A helical minibinder on the strand face of a spirochaete 2'-5' RNA ligase

The most distinctive residue of this site is a methionine in one of the target's strands, on which four side chains from a single binder helix converge. The target is a 2'-5' RNA ligase from Spirochaetota, and the sequence shown may be one domain of it. The binder is a minibinder of 83 residues that meets the target with two helices. All structures and all effects on binding described here are computed, not measured, and whether any of these designs really binds is unknown.

Target sequence: MEFSISIQPDEDLKKQIDSLRYHYDRKLLRENAPYIKVYGPVESFINLKKISVLVTDYFKQKKRFRIHTDMIGFLDSEKTIFLNITAPLKIREIYEDLKKIINLPEPPFFFPHIEIAKNHSLEELETIYEELKENEIHYNSFCENIAIHFKEGHFWEEYASFVL

Starting binder sequence: GRIKLTKEELEELFEILKKIHNAISQDYFDLLRYYERKGEEDSKIAKNGKKLFEEILEVLSIILTDIDDRIIEAEEEEKKRKN

Modelled complex:
Amino acid sequence: MEFSISIQPDEDLKKQIDSLRYHYDRKLLRENAPYIKVYGPVESFINLKKISVLVTDYFKQKKRFRIHTDMIGFLDSEKTIFLNITAPLKIREIYEDLKKIINLPEPPFFFPHIEIAKNHSLEELETIYEELKENEIHYNSFCENIAIHFKEGHFWEEYASFVL
Amino acid sequence: GRIKLTKEELEELFEILKKIHNAISQDYFDLLRYYERKGEEDSKIAKNGKKLFEEILEVLSIILTDIDDRIIEAEEEEKKRKN
């Protein structure tokens, strides 16, 4: 079973990302919400109910925190144009804590970002990136909502969500 | 002790340092793509460059996070005065 733990963006940021996806990657717009993945996606032998209890207990003591975005980036290895998270120290701390609590033999890598476009050739992505790289998106918002998603076939479905 | 900055001064400082963080992040991702395209991402030069940028970004992340926490504290105190 594949799952992830994500920060839900607020409606203003979601609208900005959805607008970019409408122009550059309508498949992504249709198939994925613009979540910031903190932990995962990852395959697990631990059932999702146990994971949900561990994650819920962890977040009971956490206060909401603020996230910031900045530049648009592009990585060939990820085949992705993305919105970068400024100074993600608080997200890294959560990731490191969840890594210890969930304790999988192969934990996911830490790379918090929001996908803008990915369903293109590298040449097409290069062209899109050249159009977007000077368009910085400076948002700040409180992170108040955490969600756990699981993969059902080709789609990600929400298993649980929490308010901080 | 330390000079206390106003909320507005902290916000100004955050924005200046965020611009620096942004420029360094851009160079970091450009460096990663450059060496990936050359097939040299495991070279000593590529690894050293990656490490240098990551160290700079970590320091900036700590500073920006501290400033942001101070801004949030100021916002919370403003809410208390309004109630």

The methionine is the target's M71. In the starting model, N22, S25, Q26 and F29 of the binder's helix 1 all touch it. F29 also reaches the target's L75 and F82, and L32 adds to the contact with L75, so the middle of the site is largely nonpolar. Around it the target is more polar. At one end of helix 1, R37 of the binder pairs with the target's acidic D76 and E126, while R33 and E36 hydrogen-bond nearby. At the other end, K18 and H21 meet a target loop that includes T86 and A87. Helix 2 of the binder brings acidic side chains to basic target residues: D68 and E75 to R66, and D69 to K90. Each mutant below is compared with the running best, which at first is the starting design.

With L32->S in helix 1, this binder is predicted to grip the target about the same. The leucine rests against the target's L75, whereas the shorter, polar serine hardly reaches it. E36 of the binder gains a hydrogen bond to the backbone of the target's D76, which may offset part of the loss. The starting design remains the running best.

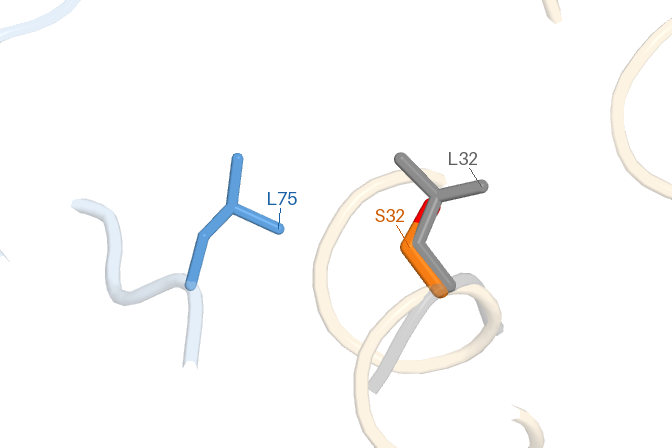
The change L32->S, with the old side chain in gray, the new one in orange and the target's L75 in blue. Here and below, any dashes link polar atoms that lie close in one sampled model; the text follows the consensus of the predictions, so the two can differ.

The mutant carrying K18->T in helix 1 and I72->P in helix 2 has a predicted affinity lower than that of the running best. K18 hydrogen-bonds to H138 and to the backbone of T69 on the target, and also lies against D70 and T86; T18 keeps only faint contact there. I72 sits on the target's R66 and F142, and P72 has no lasting contact. The salt bridge from the binder's E75 to R66 goes too. Proline is a poor fit within a helix, which may contribute, but the pair does not show which change costs more. Neither is kept.

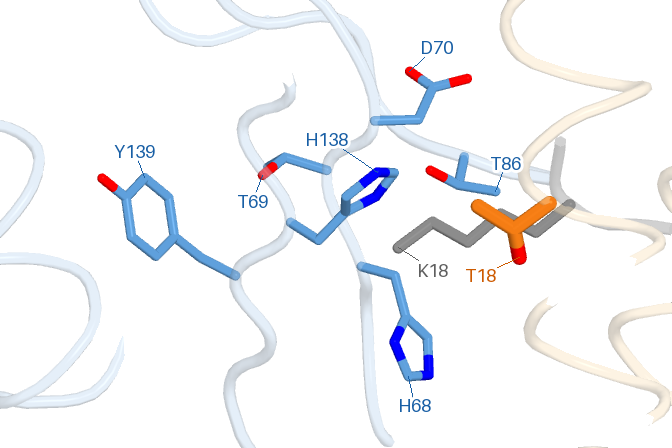
The change K18->T beside the target's H68, T69, D70, T86, H138 and Y139.

Following D30->E in helix 1 and D68->G in helix 2, the target is predicted to be bound far worse than by the running best. D68 forms a salt bridge with the target's R66 and a hydrogen bond with H68; glycine has no side chain to do either. E30, by contrast, gains a hydrogen bond to the target's Y129, where D30 has only slight contact. K18 also loses its hydrogen bonds to T69 and H138. The loss of charge opposite R66 is a plausible cause, though the two changes are not separated here. The starting design stands.

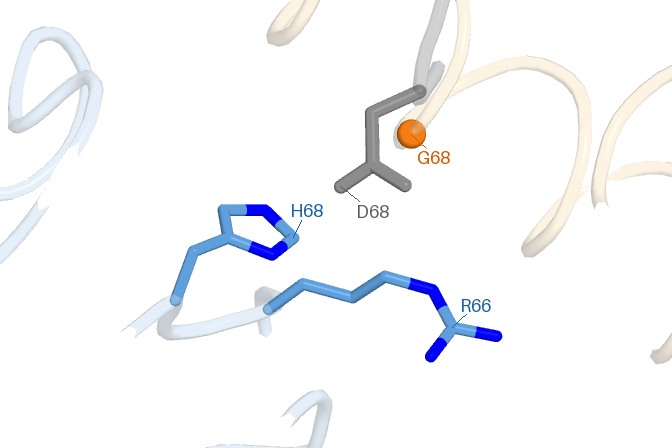
The change D68->G beside the target's R66 and H68.

For R33->H in helix 1 together with E75->S in helix 2, binding is predicted to deteriorate strongly versus the running best. R33 hydrogen-bonds to the backbone of the target's F74 and lies along F74, L75 and D76. H33 keeps its contact with F74 and hydrogen-bonds to D76, but no longer reaches L75. S75 loses the salt bridge that E75 makes with the target's R66, as expected of an uncharged side chain. K18 again loses its hydrogen bonds to T69 and H138. The blame cannot be divided between the two changes, and both are dropped.

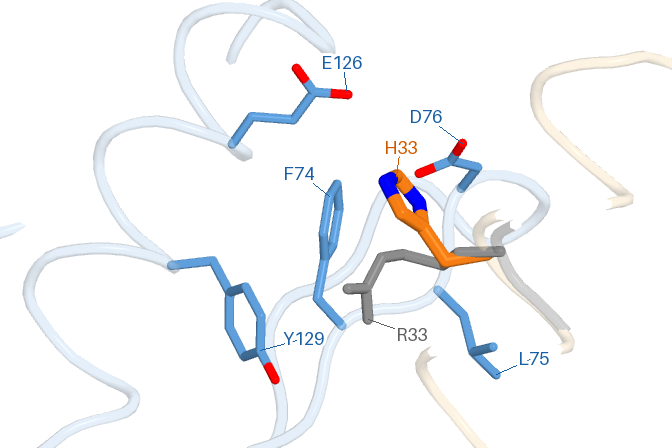
The change R33->H beside the target's F74, L75, D76, E126 and Y129.

With E36->D in helix 1, this binder is predicted to hold the target about as well as before. E36 hydrogen-bonds to both the side chain and the backbone of the target's S77. Aspartate keeps the negative charge but is shorter, and in the model it only grazes S77. Those hydrogen bonds therefore seem to add little to the predicted affinity. The running best does not change.

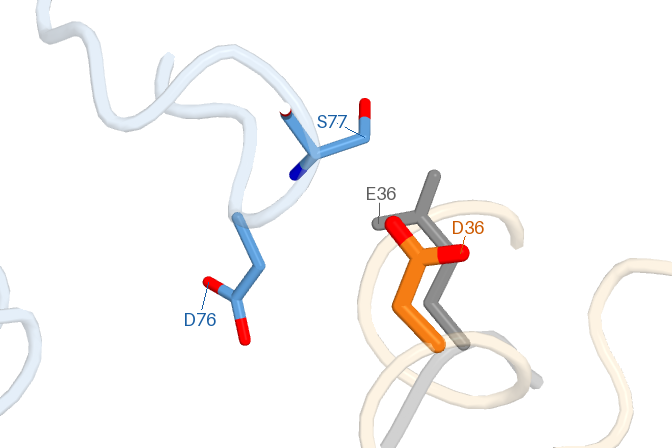
The change E36->D beside the target's D76 and S77.

The mutant with F29->V and D30->L, both in helix 1, has a predicted affinity far lower than that of the running best. F29 fills the space over the target's M71, L75 and F82, while V29 makes only light contact with M71, F74 and L75. L30 finds no lasting partner. R33 gains salt bridges with the target's D76 and E126, yet the prediction still falls steeply. The lost bulk and aromatic ring at position 29 probably matter, though this pair alone cannot prove it. The starting design is kept.

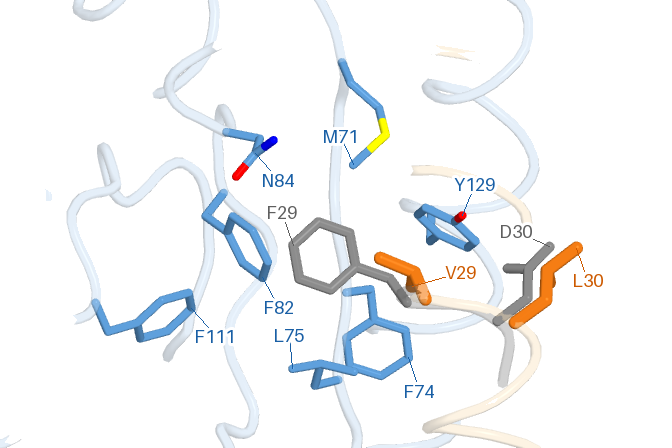
The changes F29->V and D30->L beside the target's M71, F74, L75, F82, N84, F111 and Y129.

Following L64->F in helix 2, the target is predicted to be bound far worse than by the running best. L64 rests on the target's A87, and F64 touches both A87 and T86, so the listed contacts grow and do not explain the result. A phenylalanine is larger than a leucine, and crowding is one possible reason, but the model does not establish it. The change is not carried forward.

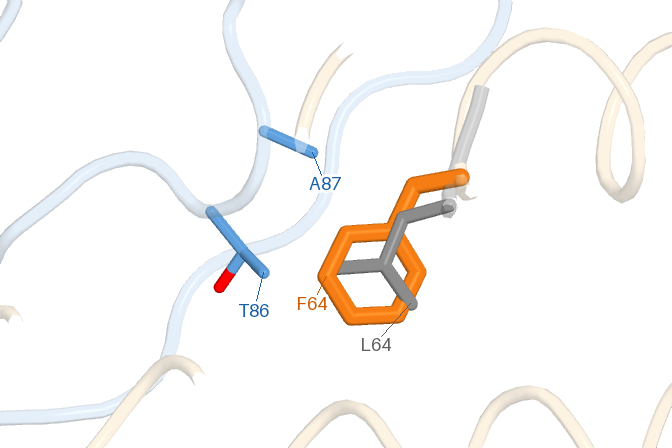
The change L64->F beside the target's T86 and A87.

For F29->V with E36->D, both in helix 1, binding is again predicted to deteriorate strongly versus the running best. The model does not place either new side chain reliably, so their contacts cannot be read. The comparison is still useful: E36->D alone leaves the prediction about level, which points to the valine at position 29 as the likelier source of the loss. This agrees with the earlier mutant that carries the same valine. The starting design remains in place.

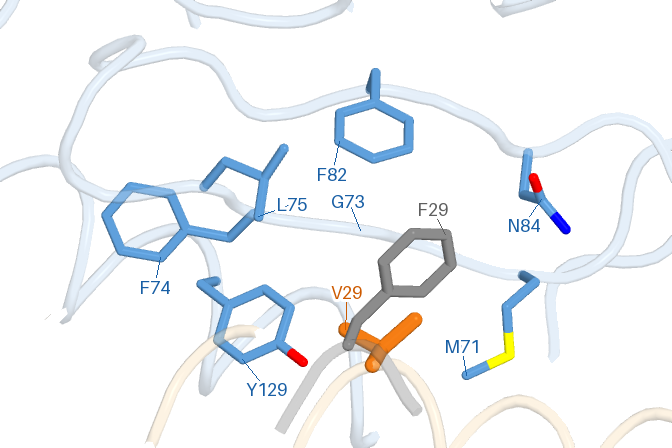
The change F29->V beside the target's M71, G73, F74, L75, F82, N84 and Y129.

With H21->W in helix 1, this binder is predicted to grip the target better. H21 touches the target's T86 and hydrogen-bonds to the backbone of A87. W21 gives up that hydrogen bond and spreads over T86, A87 and P88. Nearby, K18 exchanges its contacts with T69 and H138 for a salt bridge with the target's D70. The larger nonpolar surface of tryptophan likely suits this loop. The mutant becomes the running best, and W21 is present in all that follows.

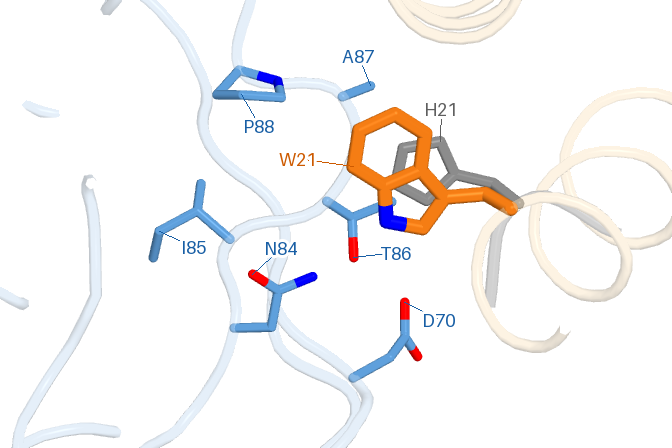
The change H21->W beside the target's D70, N84, I85, T86, A87 and P88.

The mutant with D68->S in helix 2 has a predicted affinity lower than that of the running best. S68 keeps the hydrogen bond to the target's H68, but the salt bridge with R66 disappears. As the only change made, it suggests that the negative charge opposite R66 is worth having, and that the hydrogen bond alone does not replace it. Small contacts from F29 to G73 and from E36 to D76 are lost as well. D68 is retained.

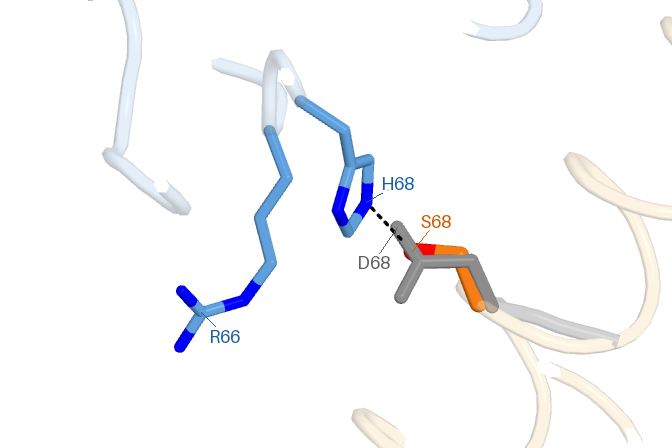
The change D68->S beside the target's R66 and H68.

Following I72->V in helix 2, the target is predicted to be bound as well as by the running best. I72 covers the target's R66 and F142; V72, one carbon smaller, keeps F142 and loses R66. Both are nonpolar, which probably explains why so little changes. Some contacts of K18, W21 and N22 thin out, while E36 gains a hydrogen bond to the target's S77. The running best keeps its isoleucine.

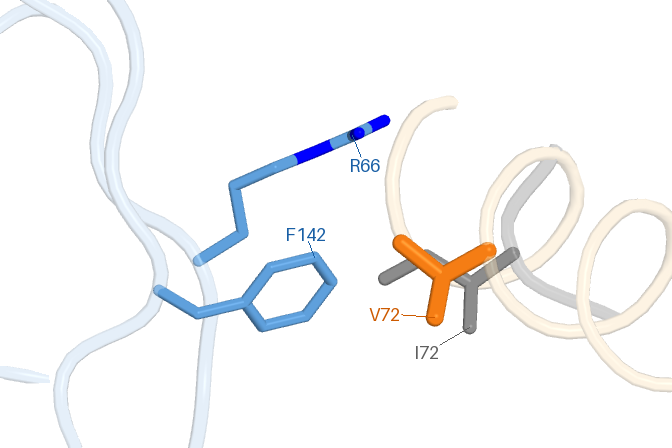
The change I72->V beside the target's R66 and F142.

For N22->V in helix 1, binding is predicted to hold steady versus the running best. Both the asparagine and the valine rest on the target's M71, a nonpolar neighbor that can accept either. The differences lie elsewhere: W21 loses P88, F29 loses G73 and R33 loses D76, while E36 hydrogen-bonds to S77. N22 stays.

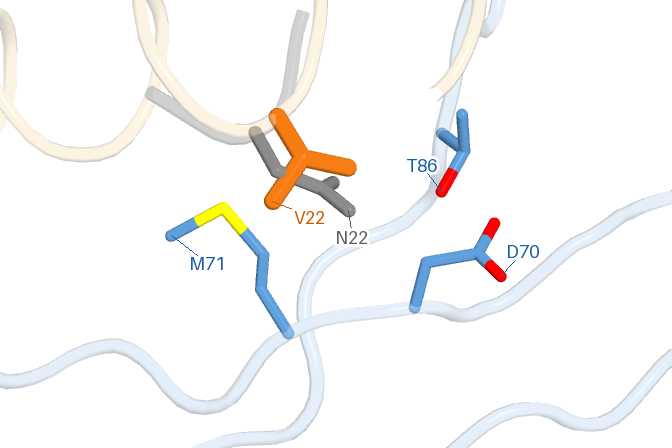
The change N22->V beside the target's D70, M71 and T86.

With W21->Y in helix 1, this binder is predicted to grip the target about the same. Tyrosine still covers the target's T86 and A87, loses P88, and adds a hydrogen bond to the backbone of A87. That bond may make up for the smaller ring. The tryptophan is kept.

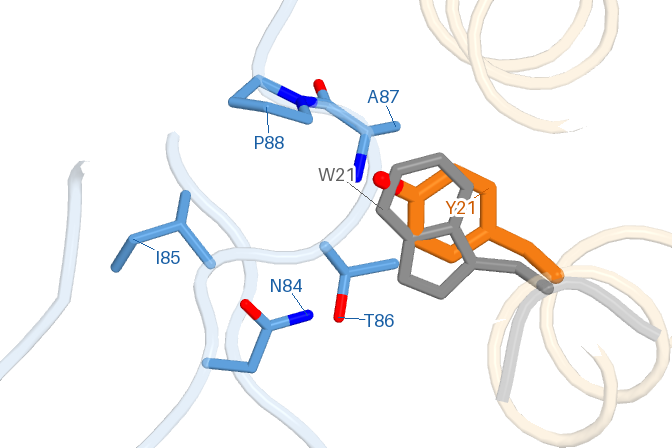
The change W21->Y beside the target's N84, I85, T86, A87 and P88.

The mutant with S25->A in helix 1 and S61->E in helix 2 has a predicted affinity higher than that of the running best. A25 touches the target's M71 just as S25 does. S61 sits on A87 and hydrogen-bonds to the backbone of L89, whereas E61 lies across A87, P88 and L89 and forms a salt bridge with R92. In the same model, N22 hydrogen-bonds to T86 and F29 reaches F111. The new pairing of opposite charges is the most visible gain, but the changes are not tested apart. Both are carried forward in the new running best.

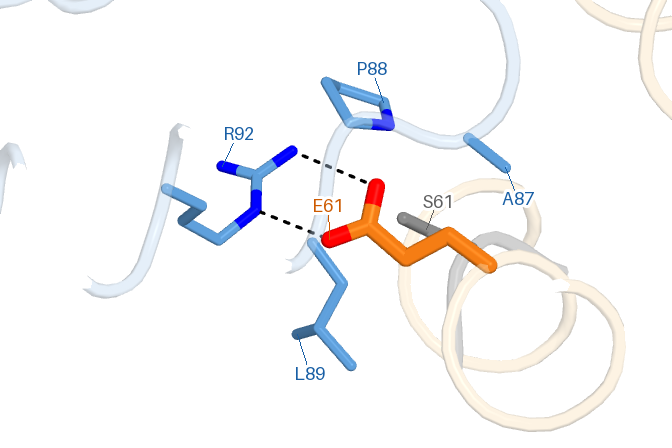
The change S61->E beside the target's A87, P88, L89 and R92.

Following W21->H in helix 1 and T65->M in helix 2, the target is predicted to be bound far worse than by the running best. H21 touches only T86, where W21 also covers A87 and P88. M65 keeps the contacts of T65 with the target's L89 and K90. K18 loses its salt bridge with D70, and E58 no longer touches R92. The smaller, more polar ring at position 21 may be part of the cause, but the methionine cannot be cleared. Neither change is kept.

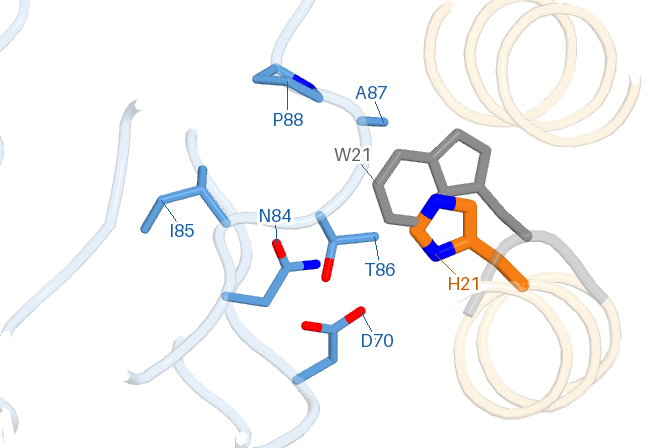
The change W21->H beside the target's D70, N84, I85, T86, A87 and P88.

For F29->Y in helix 1 with E61->D in helix 2, binding is predicted to deteriorate versus the running best. Y29 keeps the target's M71, L75, F82 and N84, adds a hydrogen bond to N84, and loses F111. D61 still covers A87, P88 and L89, but the salt bridge with R92 gives way to a hydrogen bond to the backbone of L89. Aspartate is shorter than glutamate, which may explain the lost pairing. Which change weighs more is unknown, and F29 and E61 both remain.

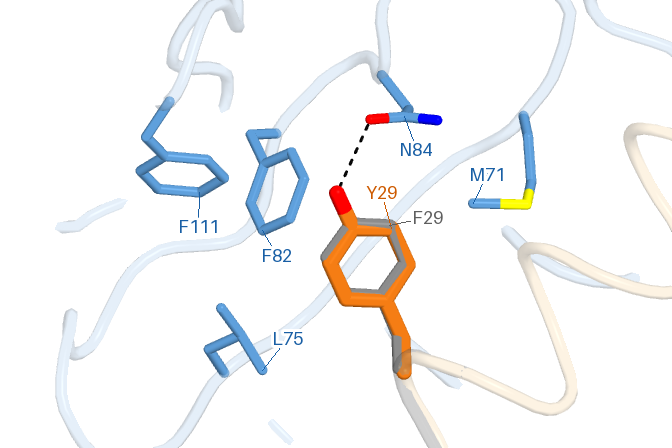
The change F29->Y beside the target's M71, L75, F82, N84 and F111.

With W21->F and Q26->R, both in helix 1, this binder is predicted to grip the target about as well as the running best. F21 holds T86 and A87 but not P88. R26 stays on M71 and exchanges the hydrogen bond to the target's Y129 for one to the backbone of K133. Phenylalanine keeps a nonpolar ring on the loop, which may help to hold the prediction level. The running best is unchanged.

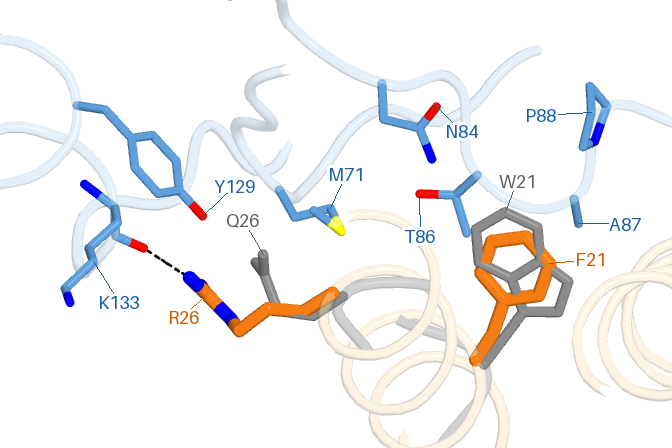
The changes W21->F and Q26->R beside the target's M71, N84, T86, A87, P88, Y129 and K133.

The overall best is therefore the mutant that combines H21->W, S25->A and S61->E, and it is predicted to bind better than the starting design.

Final binder sequence: GRIKLTKEELEELFEILKKIWNAIAQDYFDLLRYYERKGEEDSKIAKNGKKLFEEILEVLEIILTDIDDRIIEAEEEEKKRKN

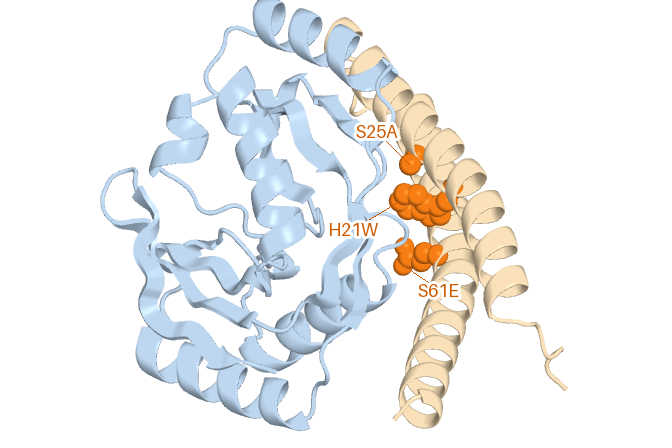
The whole final complex, with the target in pale blue, the binder in pale orange and the side chains that differ from the start as orange spheres.

What this target wants from a binder, as far as the predictions go, is a nonpolar center with matched charges around it. At position 29 they favor phenylalanine over the target's M71, L75 and F82: both mutants with valine fall far behind, and tyrosine is worse in a pair that leaves its own share unclear. At position 21 they favor a large ring on T86 and A87. Tryptophan improves on histidine, tyrosine does about as well, and phenylalanine does so alongside a second change; the return to histidine fares badly, though also in a pair. At position 68 they favor aspartate facing R66, since serine alone is worse and glycine is far worse in company with another change. Glutamate at position 61, facing R92, belongs to a favorable pair, but its separate value is not shown.

Other positions look more tolerant. Valine can stand in for I72 or N22, serine for L32, and aspartate for E36, each with little predicted effect. Position 64 is less forgiving: leucine is favored there, and phenylalanine is best avoided even though it touches more of the target. Proline at 72, and the loss of K18, R33 or E75, appear only in pairs that do worse, so caution is reasonable but the individual costs remain open. The predictions thus favor keeping the aromatic anchor and the acidic partners of the target's arginines, and judging a new side chain by more than the number of residues it touches.